A helical minibinder on a hemolysin-type calcium-binding protein

A phenylalanine, set on a strand amid glycine-rich repeats, stands out in a site made largely of threonines, asparagines and arginines. It belongs to the target, a hemolysin-type calcium-binding protein from Actinoplanes, of which the sequence here may be one domain. All structures and binding effects below are inferred by computation, and none has been observed.

Target: MSNNEARRRRILRFATLAAAGTAPALILAAPAYAATGVTKAGGTITVNAQANRANNITVTRAGNFFFVQDAGDPPVAGPGCAQVNVNVVRCSATNVNLIRVNARDRNDRVSNTTTTNSVLNGGDGADTLLGGSRNDILNGDSGNDRQSGGAGNDILNGGNGADTQLGGAGNDTLNGGAGNDRQFGGTGNDRLNGGLGNDTQNGDAGNDTLRGDNGNDTQNGGAGIDAVLGDDGNDTQNGGAGNDTLVGGAGNDNQNGAAGNDRVAGAAGFDLSRGGAGNDTVTGDAGNDRIFGDAGNDVLRGGLGVDAVVGGAGSDLLFGDAGNDNLNSRDGVRGNDRNFGGVGIDRCVADLLDFKNSCEL

Starting binder: SREEIREMNEARAEFVMRRLRRLQRELRASRRDRRRFRRMLRKLERLFEKMVREGLPGREHNEATDLHFDIELHYYEAMHRWRESQ

Co-folded model of the target and the binder:
Amino acid sequence: MSNNEARRRRILRFATLAAAGTAPALILAAPAYAATGVTKAGGTITVNAQANRANNITVTRAGNFFFVQDAGDPPVAGPGCAQVNVNVVRCSATNVNLIRVNARDRNDRVSNTTTTNSVLNGGDGADTLLGGSRNDILNGDSGNDRQSGGAGNDILNGGNGADTQLGGAGNDTLNGGAGNDRQFGGTGNDRLNGGLGNDTQNGDAGNDTLRGDNGNDTQNGGAGIDAVLGDDGNDTQNGGAGNDTLVGGAGNDNQNGAAGNDRVAGAAGFDLSRGGAGNDTVTGDAGNDRIFGDAGNDVLRGGLGVDAVVGGAGSDLLFGDAGNDNLNSRDGVRGNDRNFGGVGIDRCVADLLDFKNSCEL
Amino acid sequence: SREEIREMNEARAEFVMRRLRRLQRELRASRRDRRRFRRMLRKLERLFEKMVREGLPGREHNEATDLHFDIELHYYEAMHRWRESQ
Repeated sequence: MSNNEARRRRILRFATLAAAGTAPALILAAPAYAATGVTKAGGTITVNAQANRANNITVTRAGNFFFVQDAGDPPVAGPGCAQVNVNVVRCSATNVNLIRVNARDRNDRVSNTTTTNSVLNGGDGADTLLGGSRNDILNGDSGNDRQSGGAGNDILNGGNGADTQLGGAGNDTLNGGAGNDRQFGGTGNDRLNGGLGNDTQNGDAGNDTLRGDNGNDTQNGGAGIDAVLGDDGNDTQNGGAGNDTLVGGAGNDNQNGAAGNDRVAGAAGFDLSRGGAGNDTVTGDAGNDRIFGDAGNDVLRGGLGVDAVVGGAGSDLLFGDAGNDNLNSRDGVRGNDRNFGGVGIDRCVADLLDFKNSCEL
Repeated sequence: SREEIREMNEARAEFVMRRLRRLQRELRASRRDRRRFRRMLRKLERLFEKMVREGLPGREHNEATDLHFDIELHYYEAMHRWRESQ
């Protein structure tokens, strides 16, 4: 029986079952044992796993051929490829610019070890996806997935579930999706989006952009000039080294600019905001905030509400703005700080010869 | 013969498993030396190529794929701890 004849019989069986329309589900059996298919067309090698198999797909290259193995479901060569043995399919590498893998359901593993761009789809289940070199797109979809972009400018989509994403080297985009995700940008200028849930984000090296989105997120900019946005929820933010920008967003946030000349904004809520080392600008904005300049020459604003503002070491400018604020510029150095209580009934504690204005108490 | 092929495949699988266990031990002992993690990844990539070329089934591929991810994760966790200590 030829492969085409077997395919026609399978198609006819499915068409017959669909025509019946109301056949009891218990009578309809799934087709027996399909195999992972490997085809080459239009510059793309496509690997299609079958449903209900735990697949482990590995794509390698040697010479002018790509080699495909699926340890969970030995592959079958389709158009554009050839069967090497029971476990291995090969495809000519001539004019190939994309590897596409669809692993479907169950806990799958997909590894592209080549230097060719890939699109790796895990589907349902807890999947492990390795993109390798070049620019890859990794889709975890549902389940607690593990994704590594490797080298190149990669796009990692976690989907639903508690995912772990490693951007690697290059300028990567990591989308956690729903669930409590862990994200590592790696080296390069990365964009990390936490999504829904309580996420952990590490920009690592480079000038990164981190968005917590919803939930109580933990964000570390790392080294470089980073932008760290908590958005909704009670977030914890660390700028790291470099001149960073931190915005807490809504909720009660805990922020540390750390080293460098940072800009820190609590935004709405009862925030704890620190400049760290360096010449920082820290603003509490709305809510009853606690603001610390720490070391360096800082500019500190309480904003609206009842704020506590502490200059720390160095020559600091403290503004209470609106509300009944407490300003403390005392650092043991006379005449190096300026305190402006602003509107309301404000208490200022300063060293001798520090400047005070609008301090009622 | 079938027996000779079976024995060869078992030996190949044992070789691969010994190398994977050695890499796992090296990973557990590693701190934060980026060059060491890169060397481990190169060894593992060569092992992937060998497994596919030889058509080895199953479990060895699963463990190799998981170990590749674990090596990368340990690297980034180590770098994160290092940055927080600065």

The binder has 86 residues and three helices. Each variant is built on the working design, the best so far, and compared with it. At the outset, the binder has no reliably modelled position on the target.

The first variant, G55H/F69Q, replaces a loop glycine and an aromatic residue of helix 3, neither with assignable contacts. It is predicted to underperform the working design. Its placement remains uncertain, so the cost cannot be traced to either mutation.

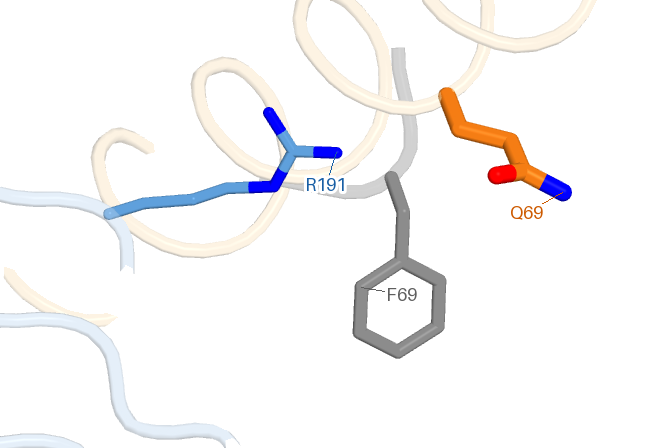
F69Q near target Arg191, with the old binder laid onto the new pose, the old side chain gray, the new one orange and target residues blue. In every panel, a dashed line is a polar contact in that particular model; the text goes by what most predictions agree on, which may be fewer bonds.

H68Q exchanges a helix 3 histidine, whose partners are unknown, for glutamine. The variant behaves as a weaker binder in the prediction. The loss of the flat ring may matter, but no dependable pose is available to show how.

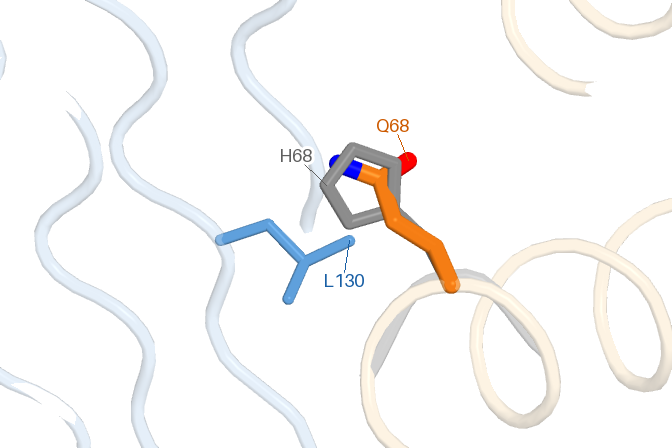
H68Q with target Leu130.

R83I puts a branched hydrocarbon in place of an arginine near the end of helix 3, again without known contacts. With it, the binder is expected to hold the target less tightly. The complex is still too uncertain to explain why.

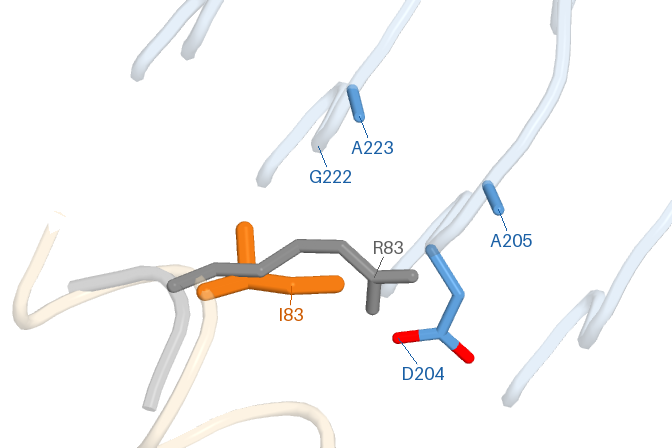
R83I with target Asp204, Ala205, Gly222 and Ala223.

H61Y/E77Y installs tyrosines at two helix 3 positions with no established partners. Once these mutations are made, the predicted interaction is undermined. The added aromatic surface does not settle the binder anywhere.

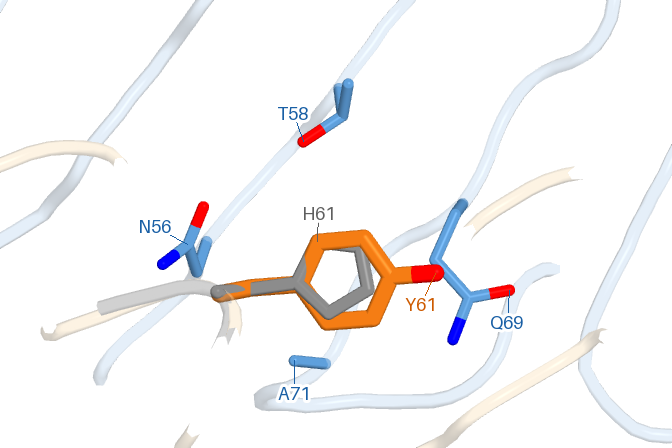
H61Y with target Asn56, Thr58, Gln69 and Ala71.

F48L/F69N removes phenylalanines from helices 2 and 3, neither yet placed against the target. The pair falls below the working design in predicted binding and yields no trustworthy pose. Both variants lacking the binder's Phe69 thus fare worse, which hints that the ring is useful, although each carries a second mutation.

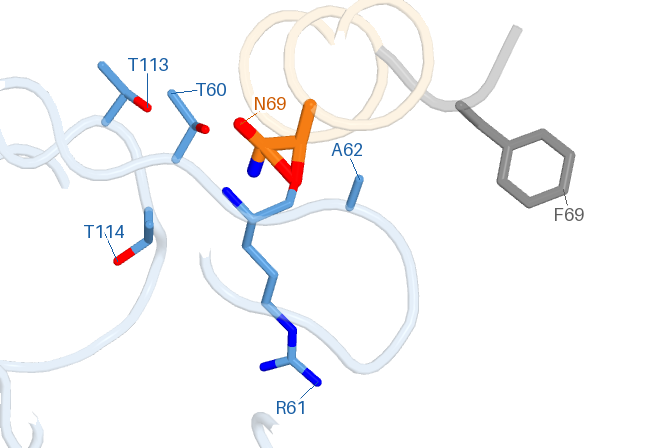
F69N with target Thr60, Arg61, Ala62, Thr113 and Thr114, the old binder laid onto the new pose.

L56Y/D66W brings large rings to a loop leucine and a helix 3 aspartate, whose contacts are likewise undefined. The variant is modelled as a compromised binder. No reliable contacts emerge to account for this, and the starting sequence remains the working design.

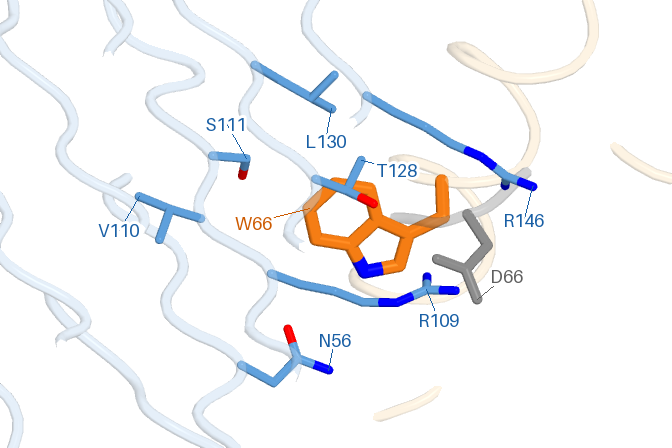
D66W with target Asn56, Arg109, Ser111, Thr128, Leu130 and Arg146.

E45Q/E72Q turns glutamates of helices 2 and 3, with no assignable partners, into neutral amides. With these mutations, the binder is predicted to bind more tightly, and both are carried forward. A credible pose appears, with Gln45 resting against target Thr113 and Gln72 hydrogen-bonding to target Ser148. Glutamine keeps the reach of glutamate but is cheaper to remove from water, which may suit these uncharged partners. The share of each mutation is unknown.

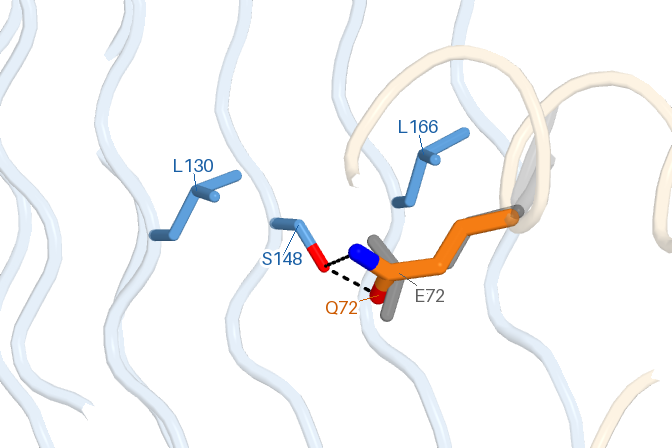
E72Q with target Leu130, Ser148 and Leu166.

V52L/R83K alters a helix 2 valine that lies against target Thr58 and Thr60, and the arginine that touches target Gly222 and forms a salt bridge with Asp204. Once the pair is introduced, the computed interaction is severely undermined, and the working design stands. The pose is no longer reliable. Leucine may be too long for the space over the threonines, or lysine may substitute poorly for arginine; this variant cannot separate the two.

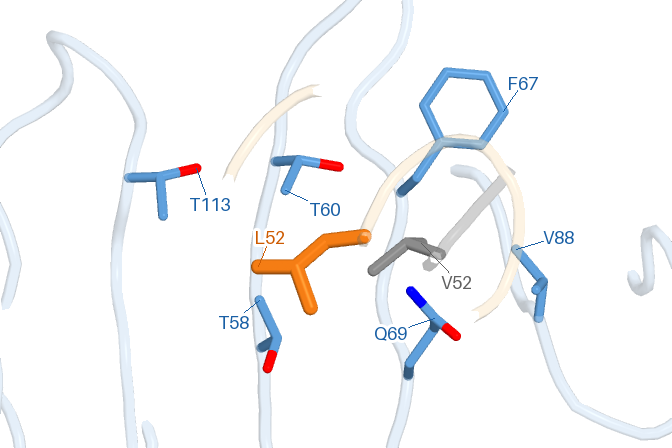
V52L with target Thr58, Thr60, Phe67, Gln69, Val88 and Thr113.

N9Y enlarges a helix 1 asparagine that has no lasting contact with the target. It is predicted to outperform the working design by a wide margin and is adopted. Tyr9 both leans on target Gln69 and hydrogen-bonds to it, and the pose shifts. The binder's Glu4 gains contact with target Phe67 and a salt bridge to Arg90, while its Ile5 meets target Val84. Gln45 leaves target Thr113, and the binder's loop gives up backbone hydrogen bonds from Gly55 to target Asn87 and from Leu56 to target Gln69. Tyrosine offers an amide both a flat face and a polar group, and probably anchors helix 1 in the new arrangement.

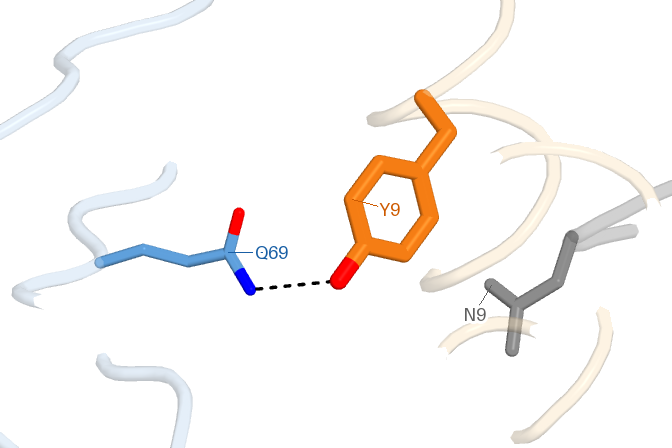
N9Y with target Gln69, the old binder laid onto the new pose.

K43R swaps one positive side chain for another at a helix 2 position with no persistent target contact. The variant behaves as roughly equivalent in the prediction and is not kept. Arg43 finds no steady partner either, which probably explains the indifference.

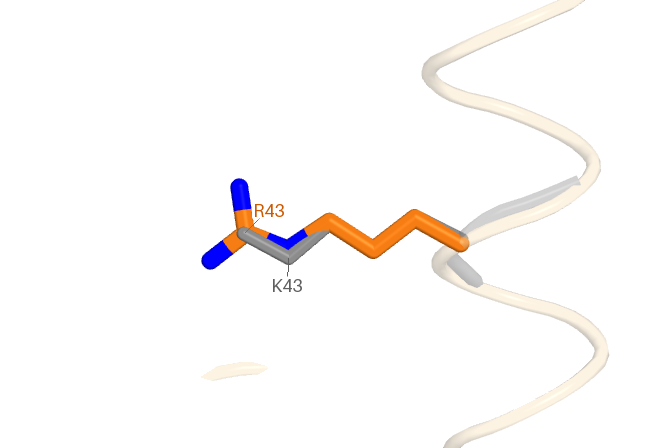
K43R, with no target residue close enough to be drawn.

E4L/P57S replaces the glutamate engaging target Phe67 and Arg90, and a loop proline lying against target Asn87. With both, the binder is expected to bind more tightly, and this becomes the working design. Leu4 only grazes target Phe67, Val84 and Arg90, and Ser57 has no stable partner. The binder's Ile5 also loses target Val84, and its Asp66 no longer packs against target Arg109. The contacts do not explain the gain. Leucine may suit the nonpolar neighbors, or serine may relax the loop, but neither is tested alone.

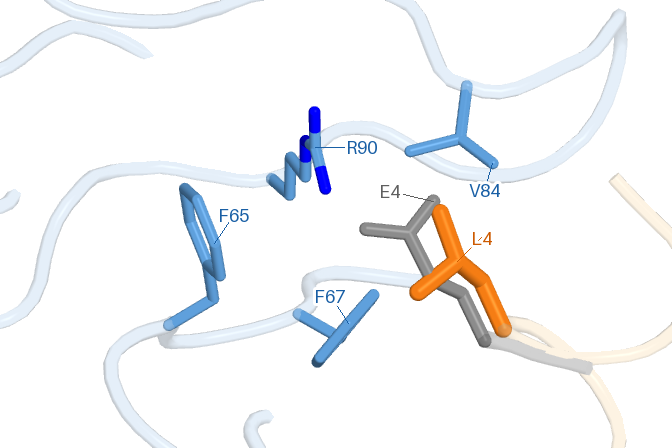
E4L with target Phe65, Phe67, Val84 and Arg90.

E7R/F15L reverses the charge of a helix 1 residue that brushes target Ala62, and shrinks the phenylalanine covering target Thr113, Thr114 and Gly132. Once these are made, the predicted interaction is about preserved, and the working design is unchanged. Arg7 stays marginal, and Leu15 retains only Thr113. Elsewhere, the binder's Arg12 gains a hydrogen bond to target Thr60, while Ile5 and Asp66 recover their packing on target Val84 and Arg109. These gains may offset the smaller side chain.

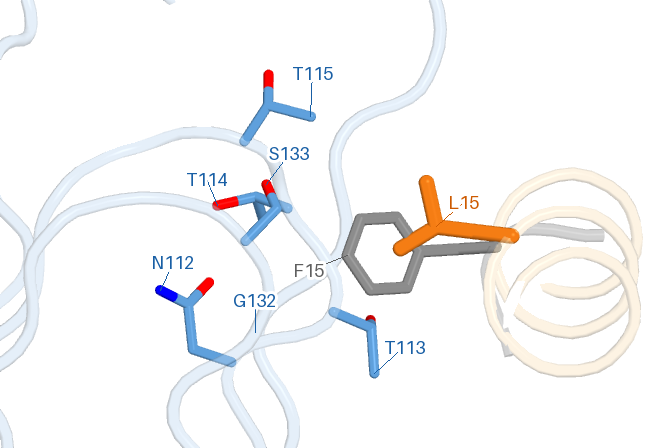
F15L with target Asn112, Thr113, Thr114, Thr115, Gly132 and Ser133.

I5V/R83D shortens the isoleucine resting on target Val88 and reverses the charge of the arginine paired with target Asp204. The variant approximately matches the working design in predicted binding and is set aside. Val5 just skims target Val84, Asn85 and Val88, and Asp83 has no steady contact. The salt bridge seems dispensable in this pose, perhaps because an ion pair at the rim competes with water.

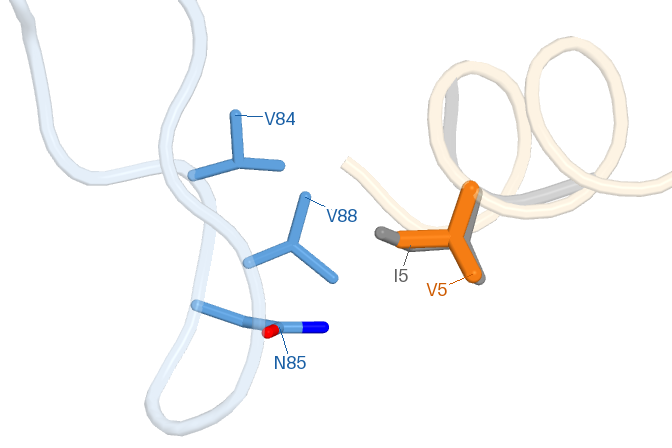
I5V with target Val84, Asn85 and Val88.

D66N/R83Q neutralizes the aspartate salt-bridged to target Arg109 and Arg146, along with the arginine paired with Asp204. It is modelled as an essentially equivalent binder and is not adopted. Asn66 hydrogen-bonds to the same arginines, so a polar acceptor may suffice there, while Gln83 keeps no regular partner. This tolerance at position 83 casts suspicion on V52L for the earlier collapse, though the pose has since shifted. It leaves unexplained the cost of R83I in the starting sequence.

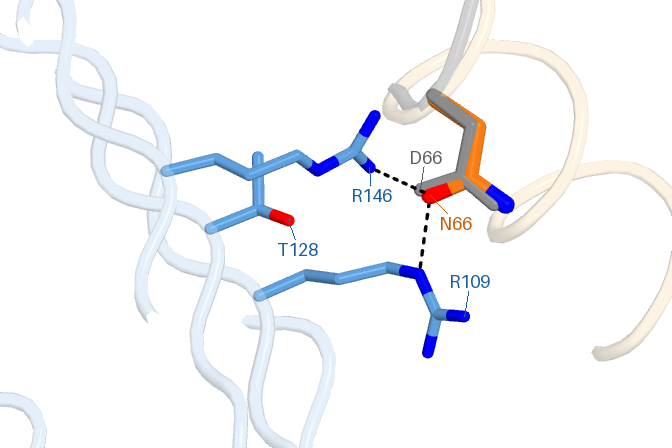
D66N with target Arg109, Thr128 and Arg146.

The best design carries E4L/N9Y/E45Q/P57S/E72Q. Its predicted binding is far better than that of the start, and its interface is confidently modelled.

Final binder: SRELIREMYEARAEFVMRRLRRLQRELRASRRDRRRFRRMLRKLQRLFEKMVREGLSGREHNEATDLHFDIQLHYYEAMHRWRESQ

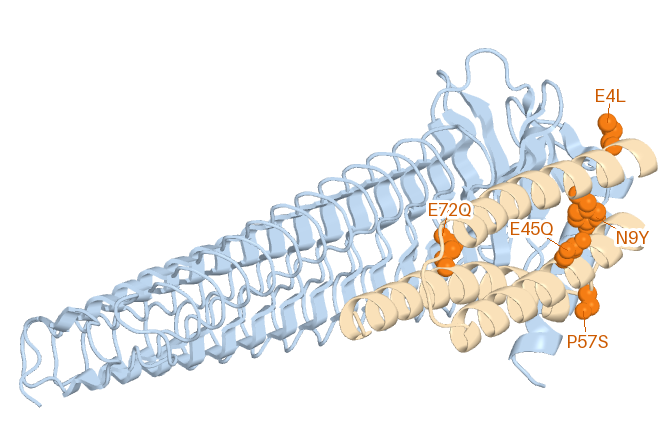
The final complex, with the target pale blue, the binder pale orange and side chains that differ from the start as orange spheres.

The predictions favor a binder that lays two helices across the target's strands. On helix 1, the best-supported choice is tyrosine at position 9, against target Gln69. Nearby, nonpolar Ile5 and Met8 cover target Val88, with Met8 also reaching Thr60 and Phe67. The binder's Arg12 and Phe15 lie over the threonines around target Thr113. Somewhat smaller side chains at positions 5 and 15 appear tolerated, each in a paired variant.

On helix 3, the models favor hydrophobic bulk in the middle. The binder's Phe69 spreads over a patch that includes target Leu130, Thr164 and Leu166, and His68 also meets Leu130. Its Leu73 and Tyr76 cover target Leu166 and Phe184, the phenylalanine among the repeats. Polar residues complete this face: a neutral amide at position 72 for target Ser148, Asn62 and Thr65 for target Asn56, and His80 for target Asn202. Acids at positions 66, 70 and 77 meet target Arg109, Arg146 and Arg182, although asparagine also serves at 66. Many of these contacts are modelled without being tested by mutation.

The predictions argue against glutamine at position 68 and, on the weaker evidence of paired mutations, against small polar replacements for the binder's Phe69, leucine at 52, and bulky aromatics at 56 and 66 or at 61 and 77. They give little reason to refine position 43 or to insist on a salt bridge at the end of helix 3.